# Nanobody design against a DUF2945 domain-containing protein

The target was a bacterial DUF2945 domain-containing protein.

Target sequence: MPQEFRRGDRVEWNFRGRRVVGKVRKRLTARTEVAGQVVAASKDDPRYLVRSEKTGKETVRRPSGLTKLS

Starting nanobody (VHH) sequence: QVQLQESGGGLVQAGGSLRLSCAASGSIFSSYDVGWYRQAPGKQRELVAVIDGGDTNYADSVKGRFTISRDNAKNTVYLQMDSLRPEDTAVYYCNAIHILLPSMQYWGQGTQVTVSS

Folding the sequences together gives this model.
Amino acid sequence: MPQEFRRGDRVEWNFRGRRVVGKVRKRLTARTEVAGQVVAASKDDPRYLVRSEKTGKETVRRPSGLTKLS
Amino acid sequence: QVQLQESGGGLVQAGGSLRLSCAASGSIFSSYDVGWYRQAPGKQRELVAVIDGGDTNYADSVKGRFTISRDNAKNTVYLQMDSLRPEDTAVYYCNAIHILLPSMQYWGQGTQVTVSS
Repeated sequence: MPQEFRRGDRVEWNFRGRRVVGKVRKRLTARTEVAGQVVAASKDDPRYLVRSEKTGKETVRRPSGLTKLS
Repeated sequence: QVQLQESGGGLVQAGGSLRLSCAASGSIFSSYDVGWYRQAPGKQRELVAVIDGGDTNYADSVKGRFTISRDNAKNTVYLQMDSLRPEDTAVYYCNAIHILLPSMQYWGQGTQVTVSS
């Protein structure tokens, strides 16, 4: 089972070899259009919209690419 | 869709300088993160420098010698390479990754940099 995250969870991920810290904004569990592209999320294959604390930029990540912080 | 064109490579003596350019076919700075990679013969491609908003990061092997920058008006990212060494010899690639959807990314075709001793 992939790890589940909730809105507001503080998480980290890797981007180009750098550690980025942010928060979960939304759990995507259905087929969704983001930036004109289809994100094929489902309840069994969810995606997470996360937002960087440093830059405010949002990005869509798989649960396998996220680590929950304390 | 983003198209990337590198330029500025060539042959240079050790201690010399080159400036690489990565020109994009559209505005990339609001939607894409841009980085420079290099690949020497027989080696894996390695990250050299990235620019994100105003923050920069460099591989340890190039810190203090290389500078990444951008010109928003020209939609171009630069890599200024100073104090070049023979070990900097490689094909240099520009890479753009969509910030929101990181599976969307594009590579330039590369530009050869050769540093003679």

All structures and changes in binding were predicted by computation, and none was confirmed by measurement.

## The target's R16 site and the binder's CDR3

Trial 1 made the swaps D33L+N95Q. According to the prediction, this variant bound far worse than the starting design, which remained the baseline. The binder's D33, in CDR1, had rested against target F15, formed salt bridges with target R16 and R18, and made a backbone hydrogen bond with R16. The binder's N95, in CDR3, had also hydrogen-bonded to R16. The variant could not be placed reliably on the target. Removing a charge and lengthening an amide side chain may both have disturbed the bonding around R16.

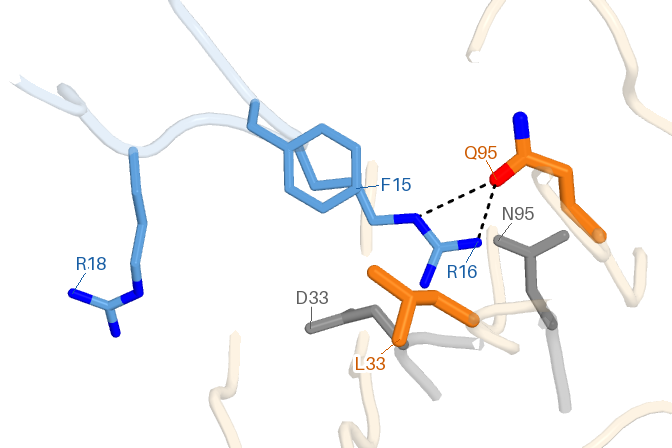
D33L+N95Q is shown near target F15, R16 and R18, with old side chains in gray, new ones in orange and target residues in blue. Dashes in these pictures mark polar contacts in a single prediction; the description keeps to bonds found in a majority of the models.

Trial 2 introduced I99L+L101R+P102L in CDR3, which appeared to impair predicted binding. In the baseline, binder I99 lay against target K57, binder L101 against target V34, Q37 and V60, and binder P102 just within reach of target T59, V60 and R61. No dependable model of the new complex emerged. A charged arginine seemed a poor match for the target's valines, although its effect could not be separated from those of the other swaps.

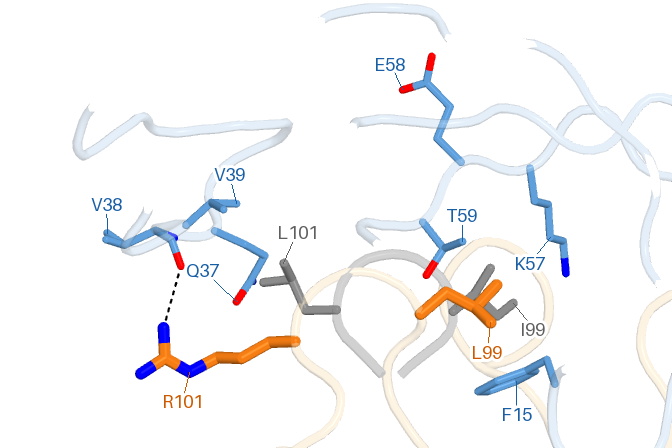
I99L and L101R are shown with target residues including Q37, V39, K57 and T59.

Trial 3 combined N95D+I99T+P102Y. On this prediction, the swaps would have made binding far weaker. An aspartate at binder position 95 might have been expected to pair with target R16, but it arrived with a more polar residue beside target K57 and the loss of a proline from the loop. The binding geometry was uncertain, so the cause remained open.

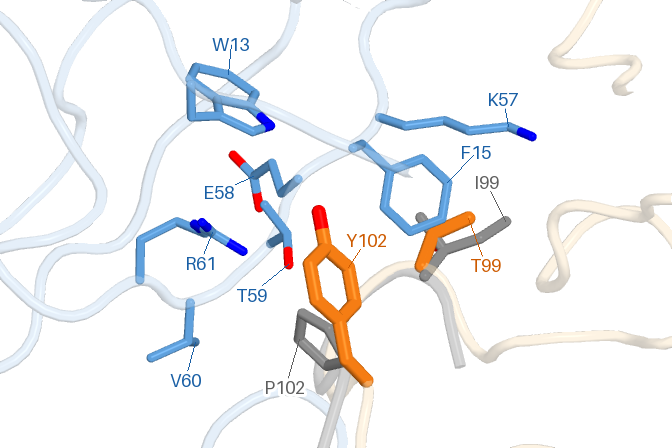
P102Y and I99T are shown with target residues including F15, K57, T59 and R61.

## CDR3 along the target's strands

Trial 4 tested I99W alone, a predicted downgrade to binding. Like isoleucine, the binder's tryptophan leaned on target K57 and kept the backbone hydrogen bond to target T59, and it also reached target E58. The added contact did not explain the decline, though the large, rigid ring may have been harder to accommodate than a compact aliphatic group. The starting design was still the baseline.

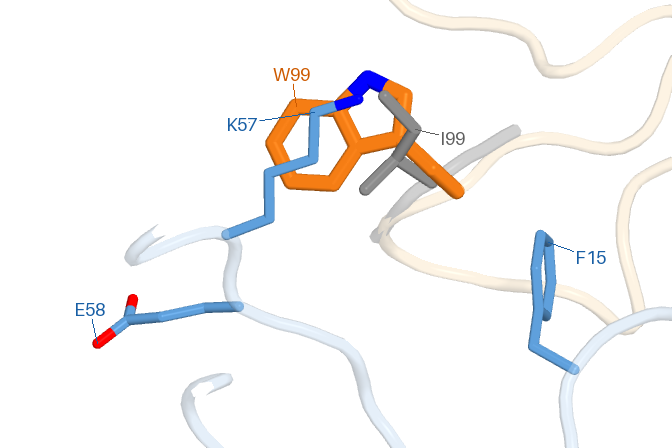
I99W is shown beside target F15, K57 and E58.

In trial 5, M104L made for a better predicted binder and became the baseline. Both side chains at this CDR3 position sat against target Q37, while elsewhere binder D33 gained side-chain packing with target R16. Leucine is similar in size to methionine but less flexible, so it may have offered the same contact with a smaller loss of freedom on binding.

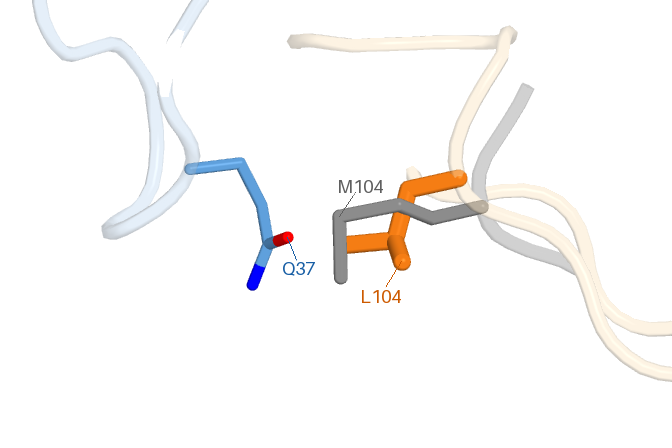
M104L is shown beside target Q37.

Trial 6 made the swap P102G. According to the prediction, the variant bound far worse than the baseline. Binder P102 had only grazed target T59, V60 and R61, yet without it the nanobody had no well-defined position on the target. Proline restricts the backbone, whereas glycine frees it. The likely role of P102 was therefore to hold CDR3 in a shape that presented its neighbors to the target.

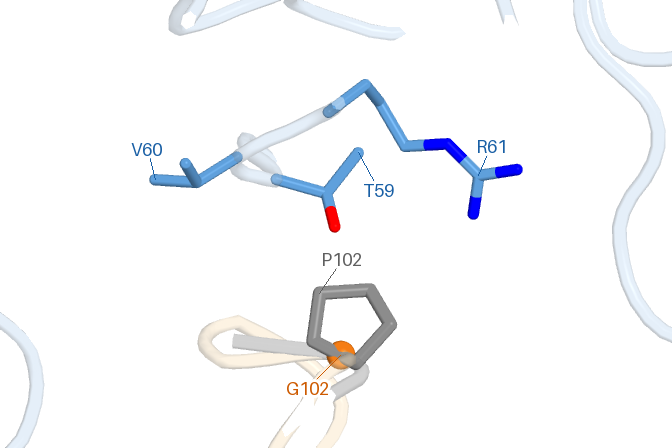
P102G is shown near target T59, V60 and R61, with the variant overlaid on the earlier design's pose.

Trial 7 introduced H98D+L100V+L101F, which appeared to impair modelled binding severely. Binder H98 had touched target A35, and binder L101 had lain against target V34, Q37 and V39. Between them, L100 had contacted target V34, E58 and T59 while bonding backbone to backbone with target V60. The new arrangement could not be resolved. A new charge, a branch close to the backbone or a bulkier ring could each have spoiled the fit to this partly hydrophobic surface.

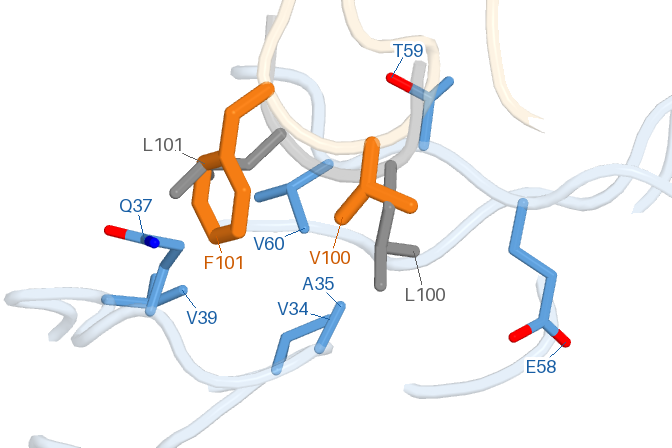
L100V and L101F are shown with target residues including V34, Q37, V39 and V60.

## Around target F15 and T59

Trial 8 paired D33S+I99V. On this prediction, the swaps made binding stronger, and both entered the baseline. Binder S33 kept the contact with target F15 and the backbone hydrogen bond with target R16, while an ordinary hydrogen bond replaced the salt bridge to R16. Binder V99 preserved the interactions with target K57 and T59. Elsewhere, the salt bridge between binder D52 and target K57 disappeared.

A small hydroxyl side chain may have suited the space beside F15 and R16, but neither swap was tested alone. The trial did show that predicted binding could improve even as salt bridges were lost.

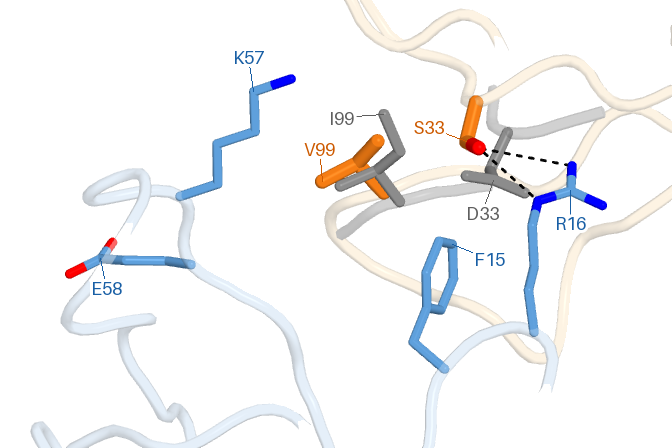
D33S+I99V is shown with target F15, R16, K57 and E58.

Trial 9 tested I97Y, which amounted to a large downgrade in predicted binding. Tyrosine at this CDR3 position met target F15 and R16, just as isoleucine had. Other contacts shifted: binder H98 left target A35, binder L101 exchanged target V39 for V60, and binder D52 regained its salt bridge with target K57. These changes suggested that the larger ring could be housed only by displacing the loop.

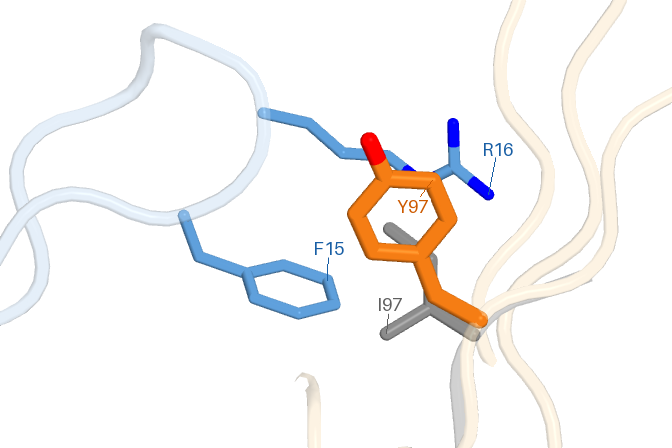
I97Y is shown beside target F15 and R16.

In trial 10, L100T made for a worse predicted binder. Threonine kept the backbone pairing with target V60 and added a backbone hydrogen bond to target T59, but lost leucine's packing against target V34, E58 and T59. The binder's H98, V99 and L101 also lost contact with target A35, K57 and V34, respectively, although L101 gained target V60. A polar side chain branched next to the backbone may have unsettled this stretch of CDR3. The baseline kept its leucine.

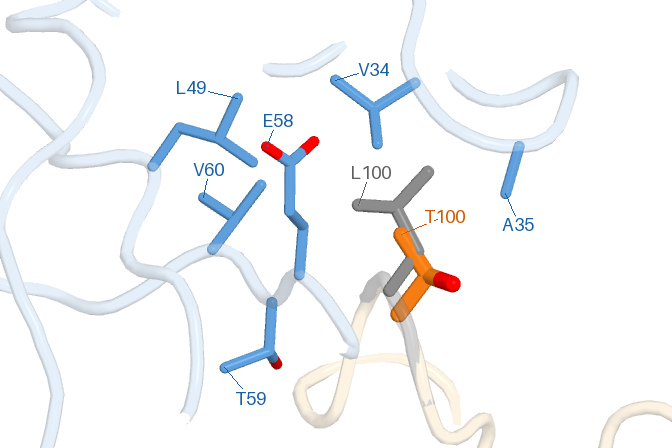
L100T is shown with target residues including V34, E58, T59 and V60.

Trial 11 made the CDR2 swap D52I. According to the prediction, this variant bound far worse than the baseline. The aspartate had only skirted target F15 and K57, whereas isoleucine pressed against target F15 and R16. Meanwhile, binder N57 lost its packing with target R18 and binder V99 its packing with target K57, despite new CDR3 contacts with target T59 and V60. Hydrophobic bulk beside R16 may have crowded a site that relied on precisely placed polar groups.

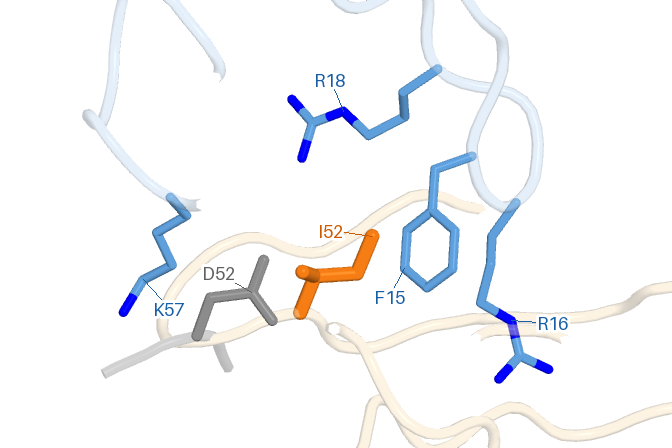
D52I is shown with target F15, R16, R18 and K57.

## The target's arginines and the flank of CDR3

Trial 12 introduced N95F+P102L, which appeared to impair computed binding greatly. A phenyl ring could not supply the side-chain hydrogen bond that binder N95 had made with target R16, and leucine lacked the backbone constraint of binder P102. Either loss might have been enough, and the modelled complex was too uncertain to distinguish them.

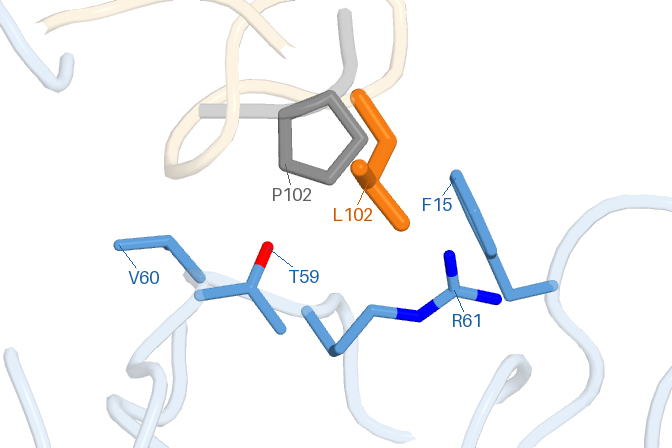
P102L is shown with target F15, T59, V60 and R61.

Trial 13 combined S33E+L104I. On this prediction, the pair would have made binding much weaker. Binder E33 formed salt bridges with target R16 and R18 but gave up serine's contact with target F15. Binder I104 sat against target Q37, which leucine had only brushed in this baseline.

Although some contacts formed elsewhere, target R16 lost its packing with binder V50 and its backbone hydrogen bond with binder N95. The long glutamate may have drawn the arginine away from its other partners, though a contribution from L104I could not be excluded.

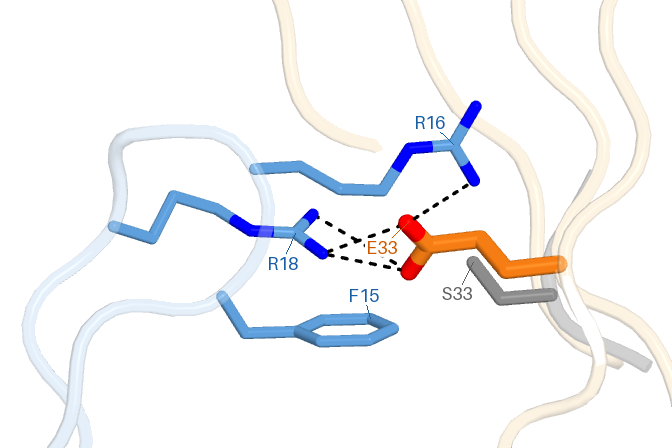
S33E is shown beside target F15, R16 and R18.

Trial 14 tested G35L+N57L+L104I, a steep downgrade to predicted binding. Binder G35 had lain at the edge of target R16, and binder N57, in CDR2, had both touched and hydrogen-bonded to target R18. No trustworthy placement was found for the variant. Leucine could have crowded R16 at the first position and removed a polar partner of R18 at the second, while the effect of L104I near target Q37 again remained unknown.

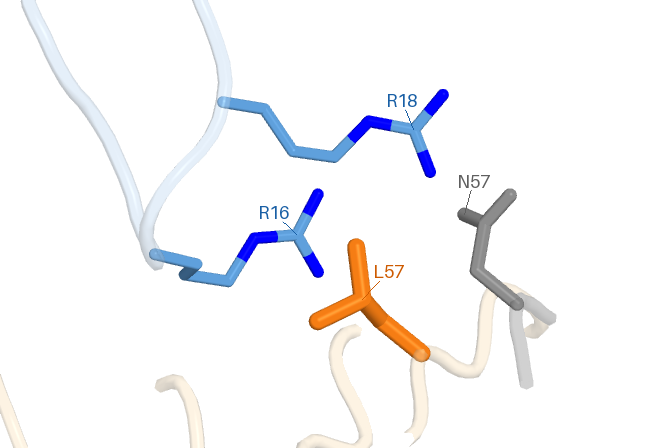
N57L is shown beside target R16 and R18.

In trial 15, S33D+P102L made for a far worse predicted binder, whose contacts could not be assigned with confidence. Aspartate at binder position 33 had supported a defined interface with target F15 and R16 in earlier baselines, whereas every variant lacking P102 had lost such an interface. That comparison pointed toward the proline swap without isolating it. The baseline remained the design from trial 8.

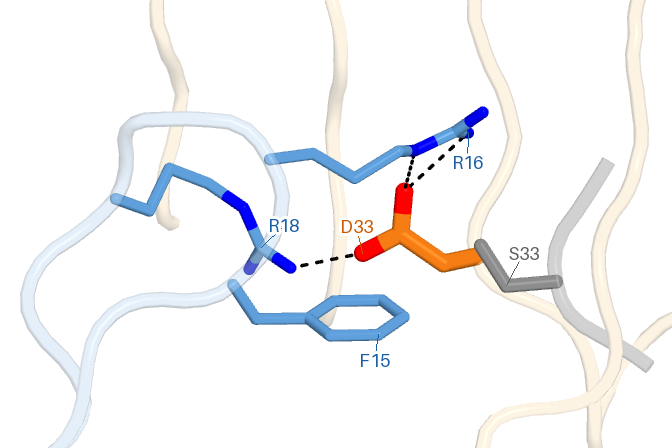
S33D is shown beside target F15, R16 and R18.

## Binder residues facing target V60 and R16

Trial 16 made the swaps H98N+V99I+L100A. According to the prediction, the variant bound better than the baseline, and all three swaps were carried forward. Binder N98 made only slight contact with target A35, where histidine had rested. The restored I99 maintained the interactions with target K57 and T59. Binder A100 gave up leucine's packing against target V34, E58 and T59 but retained the backbone pairing with target V60.

These contacts did not explain the gain, and no single swap could take the credit. Set beside L100T, however, the result suggested that position 100 could do without bulk, and that threonine's polarity or branching had mattered more than its size.

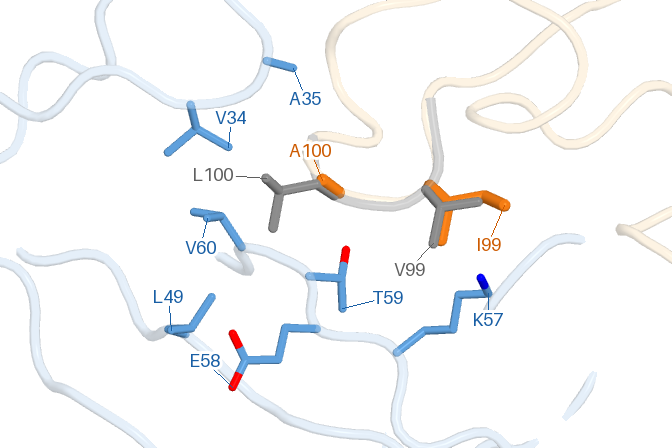
L100A and V99I are shown with target residues including V34, K57, T59 and V60.

Trial 17 introduced S33A+G35E, which appeared to impair predicted binding sharply and was not kept. Binder E35 lay against target R16 and formed a salt bridge with it, and binder D55 gained one with target K54. Binder A33 still touched target F15, but serine's hydrogen bonding to R16 was gone. R16 also lost its packing with binder V50 and its backbone hydrogen bond with binder N95. As in trial 13, a new charge pair seemed a poor exchange for the arginine's existing partners.

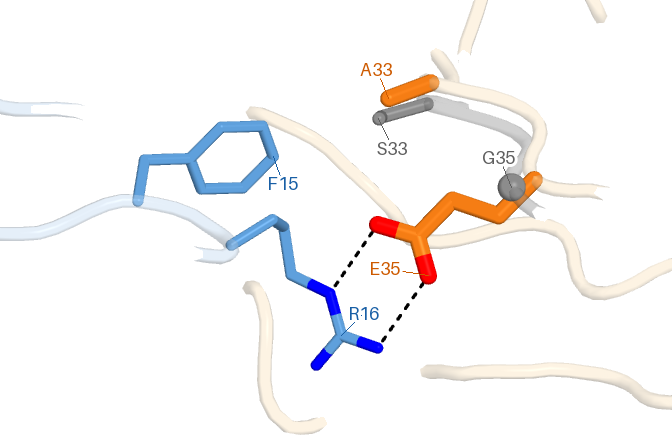
S33A+G35E is shown beside target F15 and R16.

## The interface as a whole

The best design came from trial 16 and differed from the start by D33S+H98N+L100A+M104L, position 99 having returned to isoleucine. It was predicted to bind far better than the starting nanobody, and its interface was modelled with confidence.

Final sequence: QVQLQESGGGLVQAGGSLRLSCAASGSIFSSYSVGWYRQAPGKQRELVAVIDGGDTNYADSVKGRFTISRDNAKNTVYLQMDSLRPEDTAVYYCNAINIALPSLQYWGQGTQVTVSS

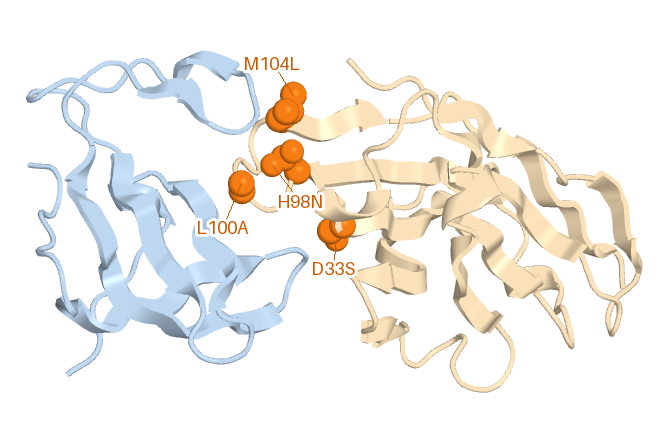
The whole final complex is shown with the target in pale blue, the binder in pale orange and the side chains that differ from the start as orange spheres.

The predictions favored a binder that surrounded target R16 with neutral hydrogen-bonding partners: a small serine at 33, the framework tyrosine at 37 and an asparagine at 95. The binder's aliphatic V50 and I97 supplied packing around that arginine, with S33 and I97 also meeting target F15, and the polar N57 lay against target R18.

Along the target's strands, they favored isoleucine or valine at binder position 99 and backbone hydrogen bonds from positions 99 and 100 to target T59 and V60. Alanine sufficed at 100 in the company of N98 and I99. Leucine suited binder position 101, against target Q37, V39 and V60, and position 104, against Q37, while proline at 102 probably maintained the loop's shape.

The swaps to avoid, on these predictions, were large aromatics at binder positions 97 and 99, isoleucine at 52, threonine at 100 and removal of P102. Combinations that replaced N95 or placed glutamate at 33 or 35 also fared badly, even where they created salt bridges.